# Reshaping a nanobody against UPF0102 protein AMJ80_09930

The target is the bacterial UPF0102 protein AMJ80_09930.

Target sequence: MKKSTGNRGEKLACKYIKKHAMKILETNYRALRGEIDIIAQEDCRIVFIEVKTNNAGSGVPPELRVNPAKQRQIGKIAQAYLQKTGKYGIDCRFDVIGVILHDKGKHEITHIRDAFWLQGNI

Starting nanobody, numbered sequentially along the chain: QVKLQESGGGLVQPGGSLRLSCASSVPISSLNLMGWYRQAPGKQRELVAGINYGGGTKYADSVKGRFTISRDDAKNTVFLQMNSLTTEDTAVYYCNARIITRFSDKKYWGQGTQVTVSS

Folding the sequences together gives this model.
């Protein structure tokens, strides 16, 4: 039941990404009964991005760490994407973008570059 | 504040092995990433190996297959096993820890330990 909040967070993350010299390749990429929120390119690197959105008034700080099960799921989806698009052997990175929504349309973004690494090959 | 203490550096012959240790003043389960960087004279500090909260690892291409990073949460220690050393591995090796919070991405560094590979 956070669809509208998540949609705003994702849109703001997309604007942030474009502003910081990255090209969006996909949004809400779905495979293997899961999803990667944003797939972007920075120079010669593919960046897989998890977006975490909270309202400032919730009183609960966002947890920007991605748990091991989610890391594995994201990794499998990323591999499926690279295979489908023929992007074999391309350098990859996994980022987190935290978005905090404030009143009057204001927001706060934290971009955690290289937030986790996968076990095994990708 | 996180304090990191490296140990295990020294002089070794080419083809030899060393095991570096990095002890943390806080539980390493509370740190997002830990890793080893190295800096040879006149060069920039570069990532050698890293391990994240979930056990995922990353290695520089120059050390893949030769170095292994591991962690022991009970001992609050991260290890770097370095095998098949060459003179190109000569550097000061630094332990690094990273805490990611809602508002900050803080990095902490150890004092470094010298690794010298020479015949």
């Amino acid at each position: 039941m956070k669809k509208s909040t998540g949609n705003r967070g994702e849109k703001l993350a997309c604007k942030y990404i474009k502003k910081h010299a990255m090209k969006i390749l996909e949004t809400n990429y779905r495979a293997l009964r899961g999803e990667i929120d944003i797939i972007a390119q920075e120079d010669c690197r593919i960046v897989f991005i998890e977006v975490k959105t909270n309202n400032a008034g919730s009183g609960v700080p966002p947890e920007l760490r991605v748990n091991p099960a989610k890391q594995r799921q994201i990794g499998k989806i990323a591999q499926a994407y690279l295979q489908k698009t023929g992007k074999y052997g391309i350098d990859c990175r996994f980022d987190v973008i935290g978005v905090i929504l404030h009143d009057k349309g204001k927001h706060e973004i934290t971009h955690i570059r290289d937030a986790f690494w996968l076990q095994g090959n990708i | 504040q996180v304090k990191l203490q490296e140990s295990g550096g020294g002089l070794v012959q080419p083809g030899g092995s060393l095991r570096l240790s990095c002890a943390s003043s806080v539980p390493i389960s509370s740190l997002n990433l830990m890793g080893w960087y190295r800096q040879a004279p006149g060069k920039q500090r570069e990532l050698v190996a890293g391990i994240n909260y979930g056990g995922g690892t990353k290695y520089a291409d120059s050390v893949k297959g030769r170095f292994t990073i591991s962690r022991d949460d009970a001992k609050n220690t991260v290890f770097l096993q370095m095998n098949s050393l060459t003179t190109e591995d000569t550097a000061v090796y630094y332990c690094n820890a990273r805490i990611i919070t809602r508002f900050s991405d803080k990095k902490y560094w150890g004092q470094g330990t010298q690794v010298t590979v020479s015949s």

All structures and effects here come from comparing computer predictions of the interface, and none is measured.

## 1. What does N32W do in the binder's CDR1?

Predicted binding is stronger. Asn32 rests only against the target's Arg65, whereas Trp32 also reaches Leu64, Ile112 and Ala115 and hydrogen-bonds to the Ala115 backbone. Its broad ring, which carries a hydrogen-bond donor, seems well matched to this largely nonpolar patch. The binder's Tyr53 picks up contacts with the target's Arg65 and Val66, although Asn52 loses a hydrogen bond to the target's Gln71. This variant becomes the working design.

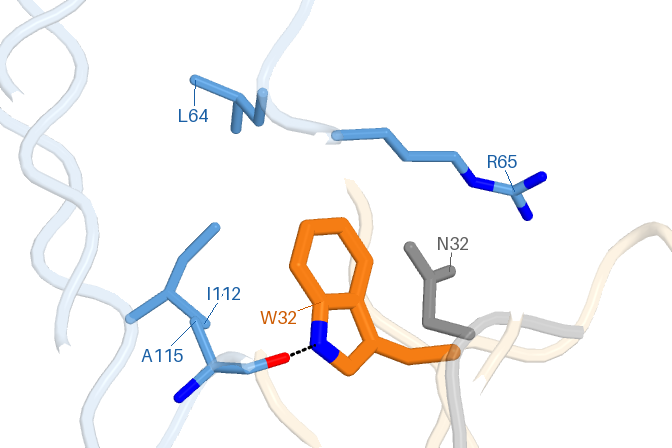
N32W beside the target's Leu64, Arg65, Ile112 and Ala115, with the old side chain gray, the new one orange and target residues blue. In every panel, a dashed line is a polar contact in that particular model; some don't hold up in repeat predictions, and the text doesn't count them.

## 2. What happens when R98E reverses a charge in CDR3?

The swap brings a large predicted loss and is dropped. The binder's Arg98 hydrogen-bonds to the backbone of the target's Arg113 and Asp114. Glutamate is shorter, cannot donate those bonds and would put a negative charge near Asp114, which may be why the model no longer places the binder reliably.

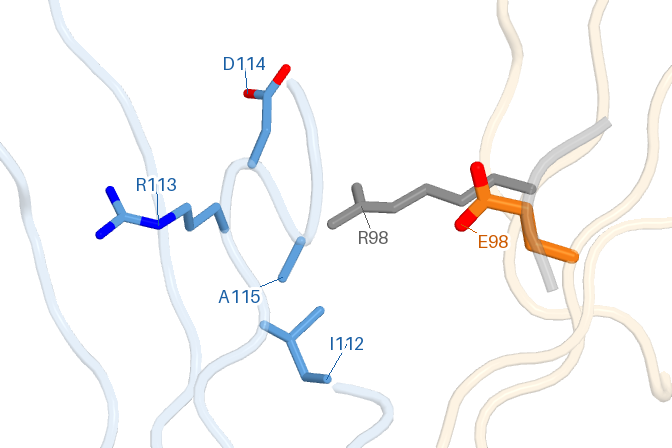
R98E with the target's Ile112, Arg113, Asp114 and Ala115.

## 3. How do W32Y and K107D fare together?

The pair scores far below the working design, and neither swap is kept. Tyrosine is aromatic but may not reproduce Trp32's fit or its bond to the target's Ala115. The binder's Lys107, in CDR3, has no consistent contact, though reversing its charge could act indirectly. With no dependable model of the complex, the cause stays open.

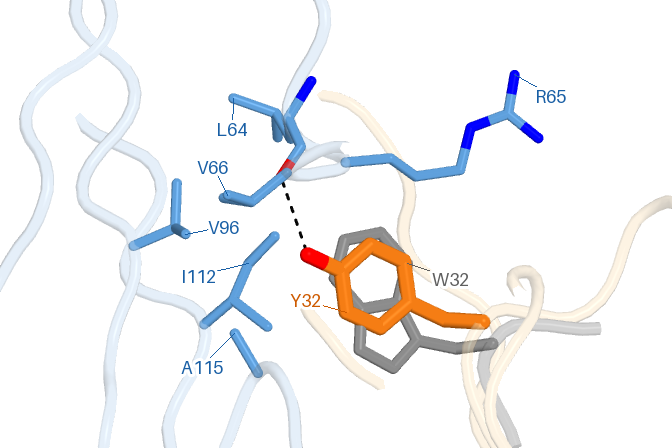
W32Y among the target's Leu64, Arg65, Ile112 and Ala115.

## 4. What comes of pairing R98D with I100V?

Predicted binding is much weaker, so the working design stands. Like glutamate, aspartate cannot supply Arg98's hydrogen bonds to the target backbone, while valine shortens the binder side chain that leans on the target's Ile112. The binder's placement becomes uncertain. The result echoes round 2, but valine's own effect cannot be separated out.

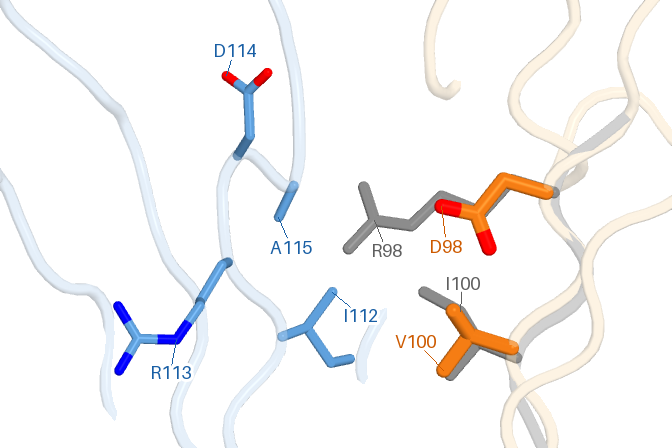
R98D and I100V laid onto the earlier design's pose, near the target's Ile112, Arg113 and Asp114.

## 5. What do N52F and Y53S do in CDR2?

Together they are predicted to be very damaging and are discarded. Asn52 only grazes the target's Gln71, Phe116 and Trp117, but Tyr53 lies against its Arg65 and hydrogen-bonds to its Val66 backbone. Serine may be too short for that role, and phenylalanine may crowd position 52. No trustworthy arrangement emerges to distinguish these explanations.

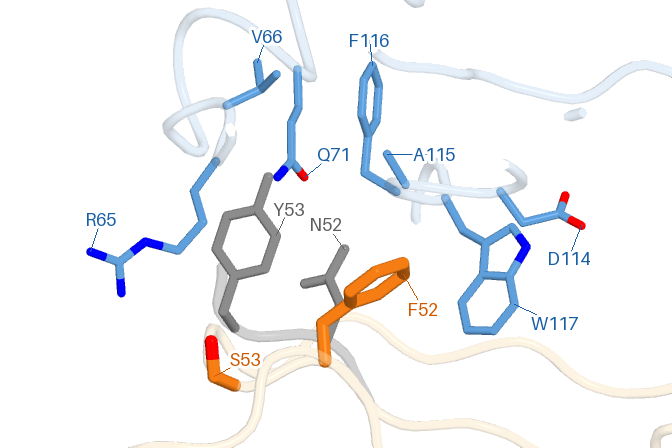
N52F and Y53S with the target's Arg65, Val66, Gln71, Phe116 and Trp117.

## 6. What is the effect of W32M?

It causes a large predicted loss, and Trp32 stays. Methionine is hydrophobic, but it has neither a flat ring to cover the target's Leu64, Arg65, Ile112 and Ala115 nor a donor for the Ala115 backbone. The model cannot settle on a binding arrangement, suggesting that nonpolar character alone is insufficient here.

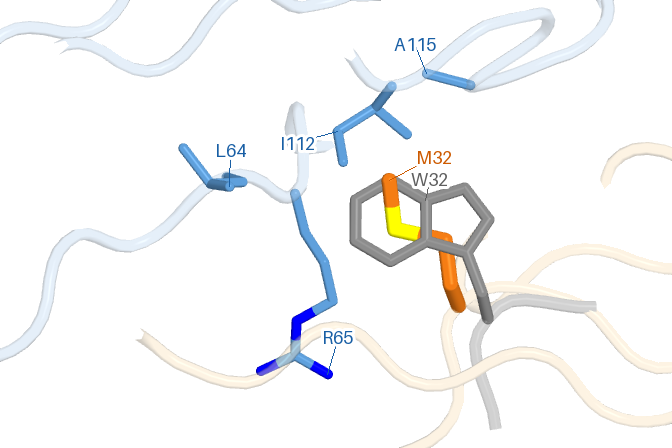
W32M beside the target's Leu64, Arg65, Ile112 and Ala115.

## 7. How does I100Y fare in CDR3?

It scores below the working design and is set aside. The binder's Ile100 makes a compact nonpolar contact with the target's Ile112. A longer, rigid tyrosine with a polar tip may fit that space poorly, although the modelled complex is too uncertain to show a clash.

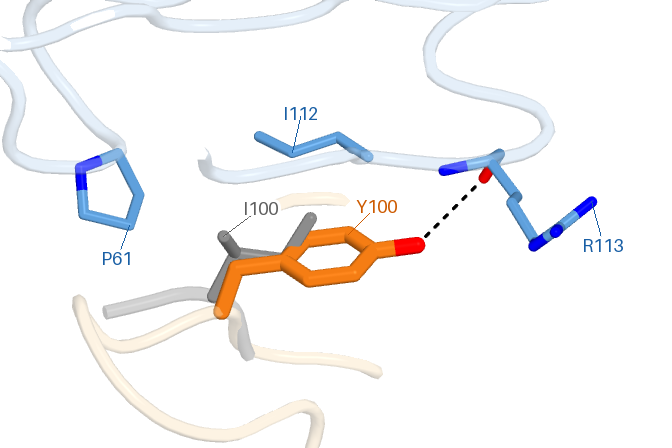
I100Y near the target's Pro61, Ile112 and Arg113.

## 8. What follows from S30W with G56Q?

Predicted binding is far weaker, and both swaps are dropped. In CDR1, Ser30 brushes the target's Arg65, and in CDR2, Gly56 brushes its Trp117 and Gln119. Larger residues might crowd these edges, and replacing glycine might strain the loop. The variant has no reliable placement, and either swap could be responsible.

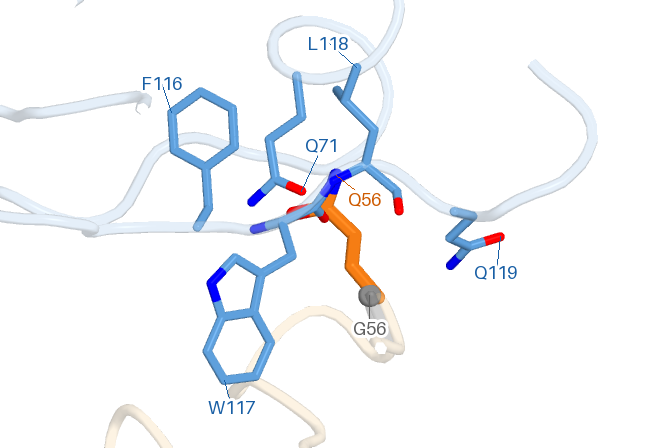
G56Q laid onto the earlier design's pose, near the target's Phe116, Trp117 and Gln119.

## 9. What does G50N do at the start of CDR2?

The swap is predicted to be damaging, so Gly50 remains. This binder glycine makes only glancing contact with the target's Trp117, and having no side chain may be what leaves room for that ring. Asparagine would add polar bulk there, but the resulting model is too doubtful to confirm crowding.

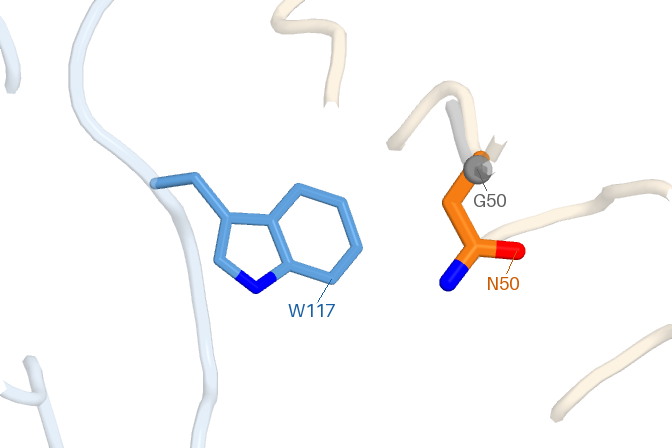
G50N next to the target's Trp117.

## 10. How does the design respond to G54S and S104R?

The pair gives a predicted gain and joins the working design. In CDR2, Gly54 only skims the target's Pro68, while Ser54 offers a hydroxyl that hydrogen-bonds to the target's Gln71. The binder's Asn52 also settles against the target's Trp117. Position 104 in CDR3 makes no lasting contact as serine or arginine. The new bond is a plausible explanation, though neither swap is tried alone.

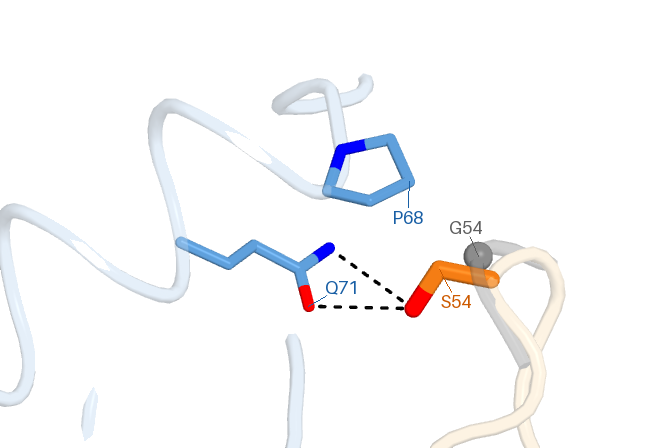
G54S with the target's Pro68 and Gln71.

## 11. What happens with W32F and N52Q?

Predicted binding is weaker, and the pair is not kept. Phe32 retains contact with the target's Arg65, Ile112 and Ala115 but loses Leu64 and the backbone hydrogen bond. Gln52 keeps asparagine's contact with the target's Trp117 and adds Phe116 and a bond to the Trp117 backbone. The losses at position 32 may outweigh those additions, but the two effects are not isolated.

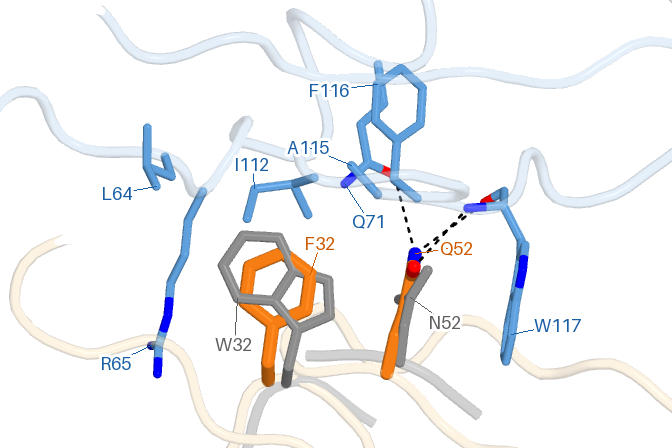
W32F and N52Q with the target's Leu64, Arg65, Ile112, Ala115, Phe116 and Trp117.

## 12. Where do Y53T and R102F leave the design?

The variant scores far below the working design and is rejected. Tyr53 by now touches the target's Arg65 and hydrogen-bonds to both its Val66 backbone and Gln71, a span threonine is unlikely to cover. In CDR3, Arg102 meets the target's Pro61 and forms a salt bridge with its Glu108, which phenylalanine cannot do. Either change could explain why no convincing complex appears.

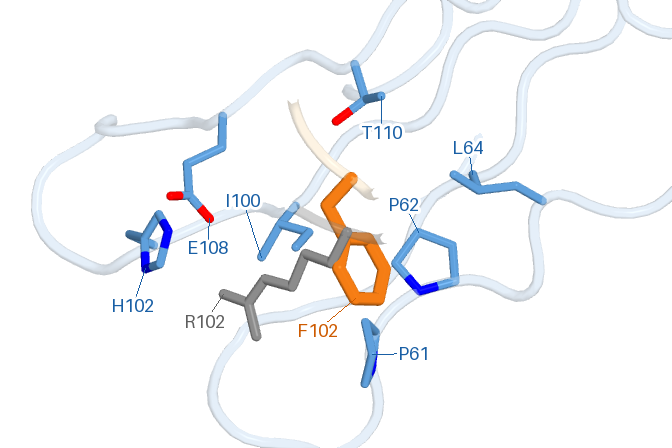
R102F laid onto the earlier design's pose, near the target's Pro61, Ile100 and Glu108.

## 13. What does L33S do in CDR1?

It is predicted to be advantageous and is carried forward. The binder's Leu33 and its replacement Ser33 both sit against the target's Trp117, so the contacts do not explain the gain. A smaller side chain may let that large ring sit more comfortably.

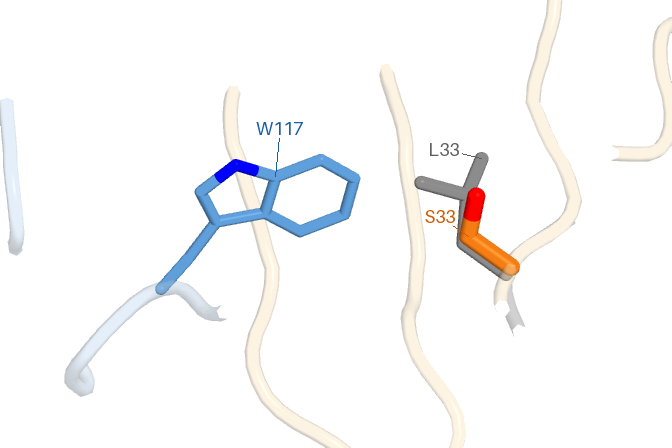
L33S against the target's Trp117.

## 14. How does W32I fare?

The predicted loss is large, and Trp32 is retained. Ile32 touches only the target's Arg65, giving up Leu64, Ile112 and Ala115 along with the hydrogen bond. The binder also loses its Leu31 backbone bond to Arg65 and its Arg102 salt bridge. Tyr53 and Phe103 find extra contacts, but these apparently cannot make up for replacing a broad ring with a short, branched side chain.

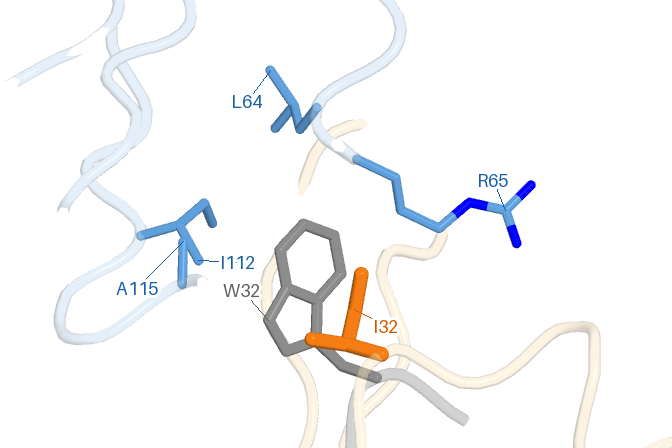
W32I beside the target's Leu64, Arg65, Ile112 and Ala115.

## 15. What comes of N52D with D105E?

Predicted binding is stronger, and both swaps enter the working design. Asp52 keeps asparagine's contact with the target's Trp117, adds Phe116 and hydrogen-bonds to the Trp117 backbone, where a carboxylate makes a good acceptor. In CDR3, Glu105 just reaches the target's His111 and Ile112, whereas Asp105 has no regular contact.

The binder's Phe103 also spreads onto the target's Pro62, Leu64 and Gly98, while Arg102 loses its salt bridge to the target's Glu108. That bridge therefore looks dispensable, but the gain cannot be assigned to one swap.

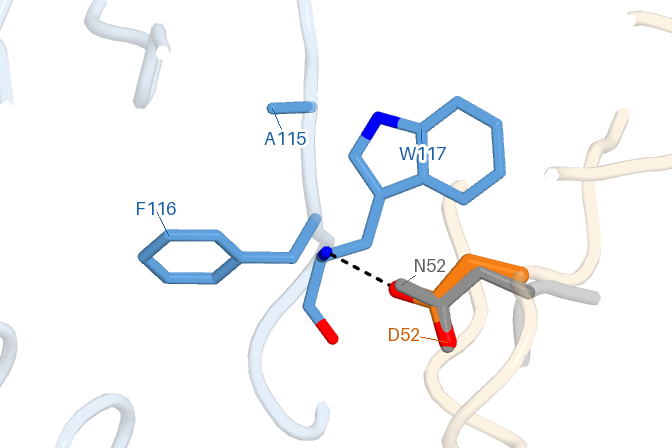
N52D with the target's Ala115, Phe116 and Trp117.

## 16. What do R102N and F103W do in CDR3?

They are predicted to be tolerated, with about the same result as the working design, and are not adopted. Neither Arg102 nor Asn102 holds a stable contact. Trp103 covers much of the same nonpolar target surface as Phe103, including Pro61, Pro62, Leu64 and Ile100. It loses the target's Glu108 and Ile109 and a backbone hydrogen bond to Thr110. This surface seems to accept either ring.

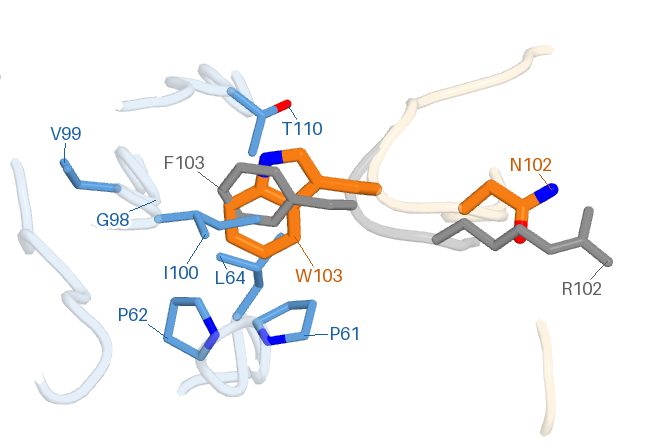
F103W and R102N near the target's Pro61, Pro62, Leu64, Ile100 and Thr110.

## 17. What is the effect of Y59T?

Predicted binding is essentially unchanged, and Tyr59 stays. Neither tyrosine nor threonine at this CDR2 position consistently touches the target, which fits the neutral result.

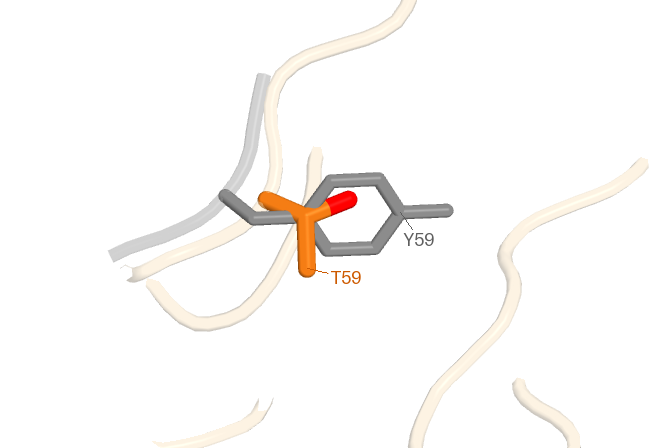
Y59T, with no target residue close enough to be drawn.

## What does this target want from a binder?

The best design is the one from round 15, carrying N32W, L33S, N52D, G54S, S104R and D105E. Its predicted binding is far stronger than the starting nanobody's, and its interface is modelled with confidence.

Final sequence: QVKLQESGGGLVQPGGSLRLSCASSVPISSLWSMGWYRQAPGKQRELVAGIDYSGGTKYADSVKGRFTISRDDAKNTVFLQMNSLTTEDTAVYYCNARIITRFREKKYWGQGTQVTVSS

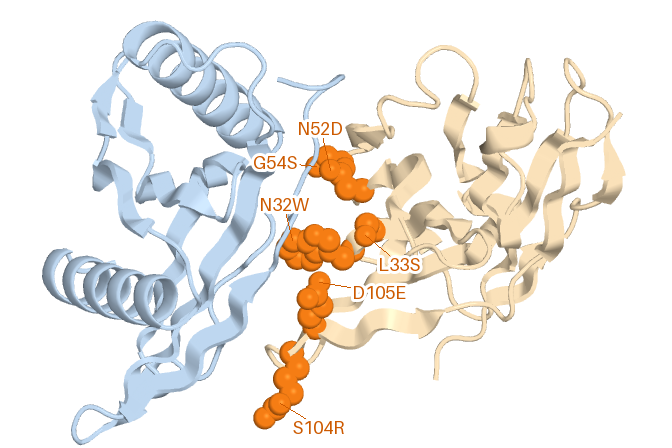
The final complex, with the target pale blue, the binder pale orange and side chains that differ from the start as orange spheres.

The predictions most clearly favor tryptophan at binder position 32, covering the target's Leu64, Arg65, Ile112 and Ala115 and bonding to the Ala115 backbone. They also favor Arg98 as a donor to the target's Arg113 and Asp114 backbone, and compact Ile100 against its Ile112. An aromatic ring at binder position 103 suits the surface running from the target's Pro61 to its Thr110.

Around the target's Trp117, the predictions favor small binder residues, Ser33 and Gly50. Asp52 bonds to the Trp117 backbone, Tyr53 spans the target's Arg65, Val66 and Gln71, and Ser54 also bonds to Gln71, though these positions are only changed in pairs. The binder's Lys58, never varied, touches Trp117 and forms a salt bridge with the target's Asp114. Binder positions 59 and 102 appear more forgiving.

The predictions argue against replacing Trp32, putting an acid at 98, or adding bulk at 50 or 100. With less certainty, since the evidence comes from paired swaps, they also discourage shrinking Tyr53 or enlarging Ser30 and Gly56.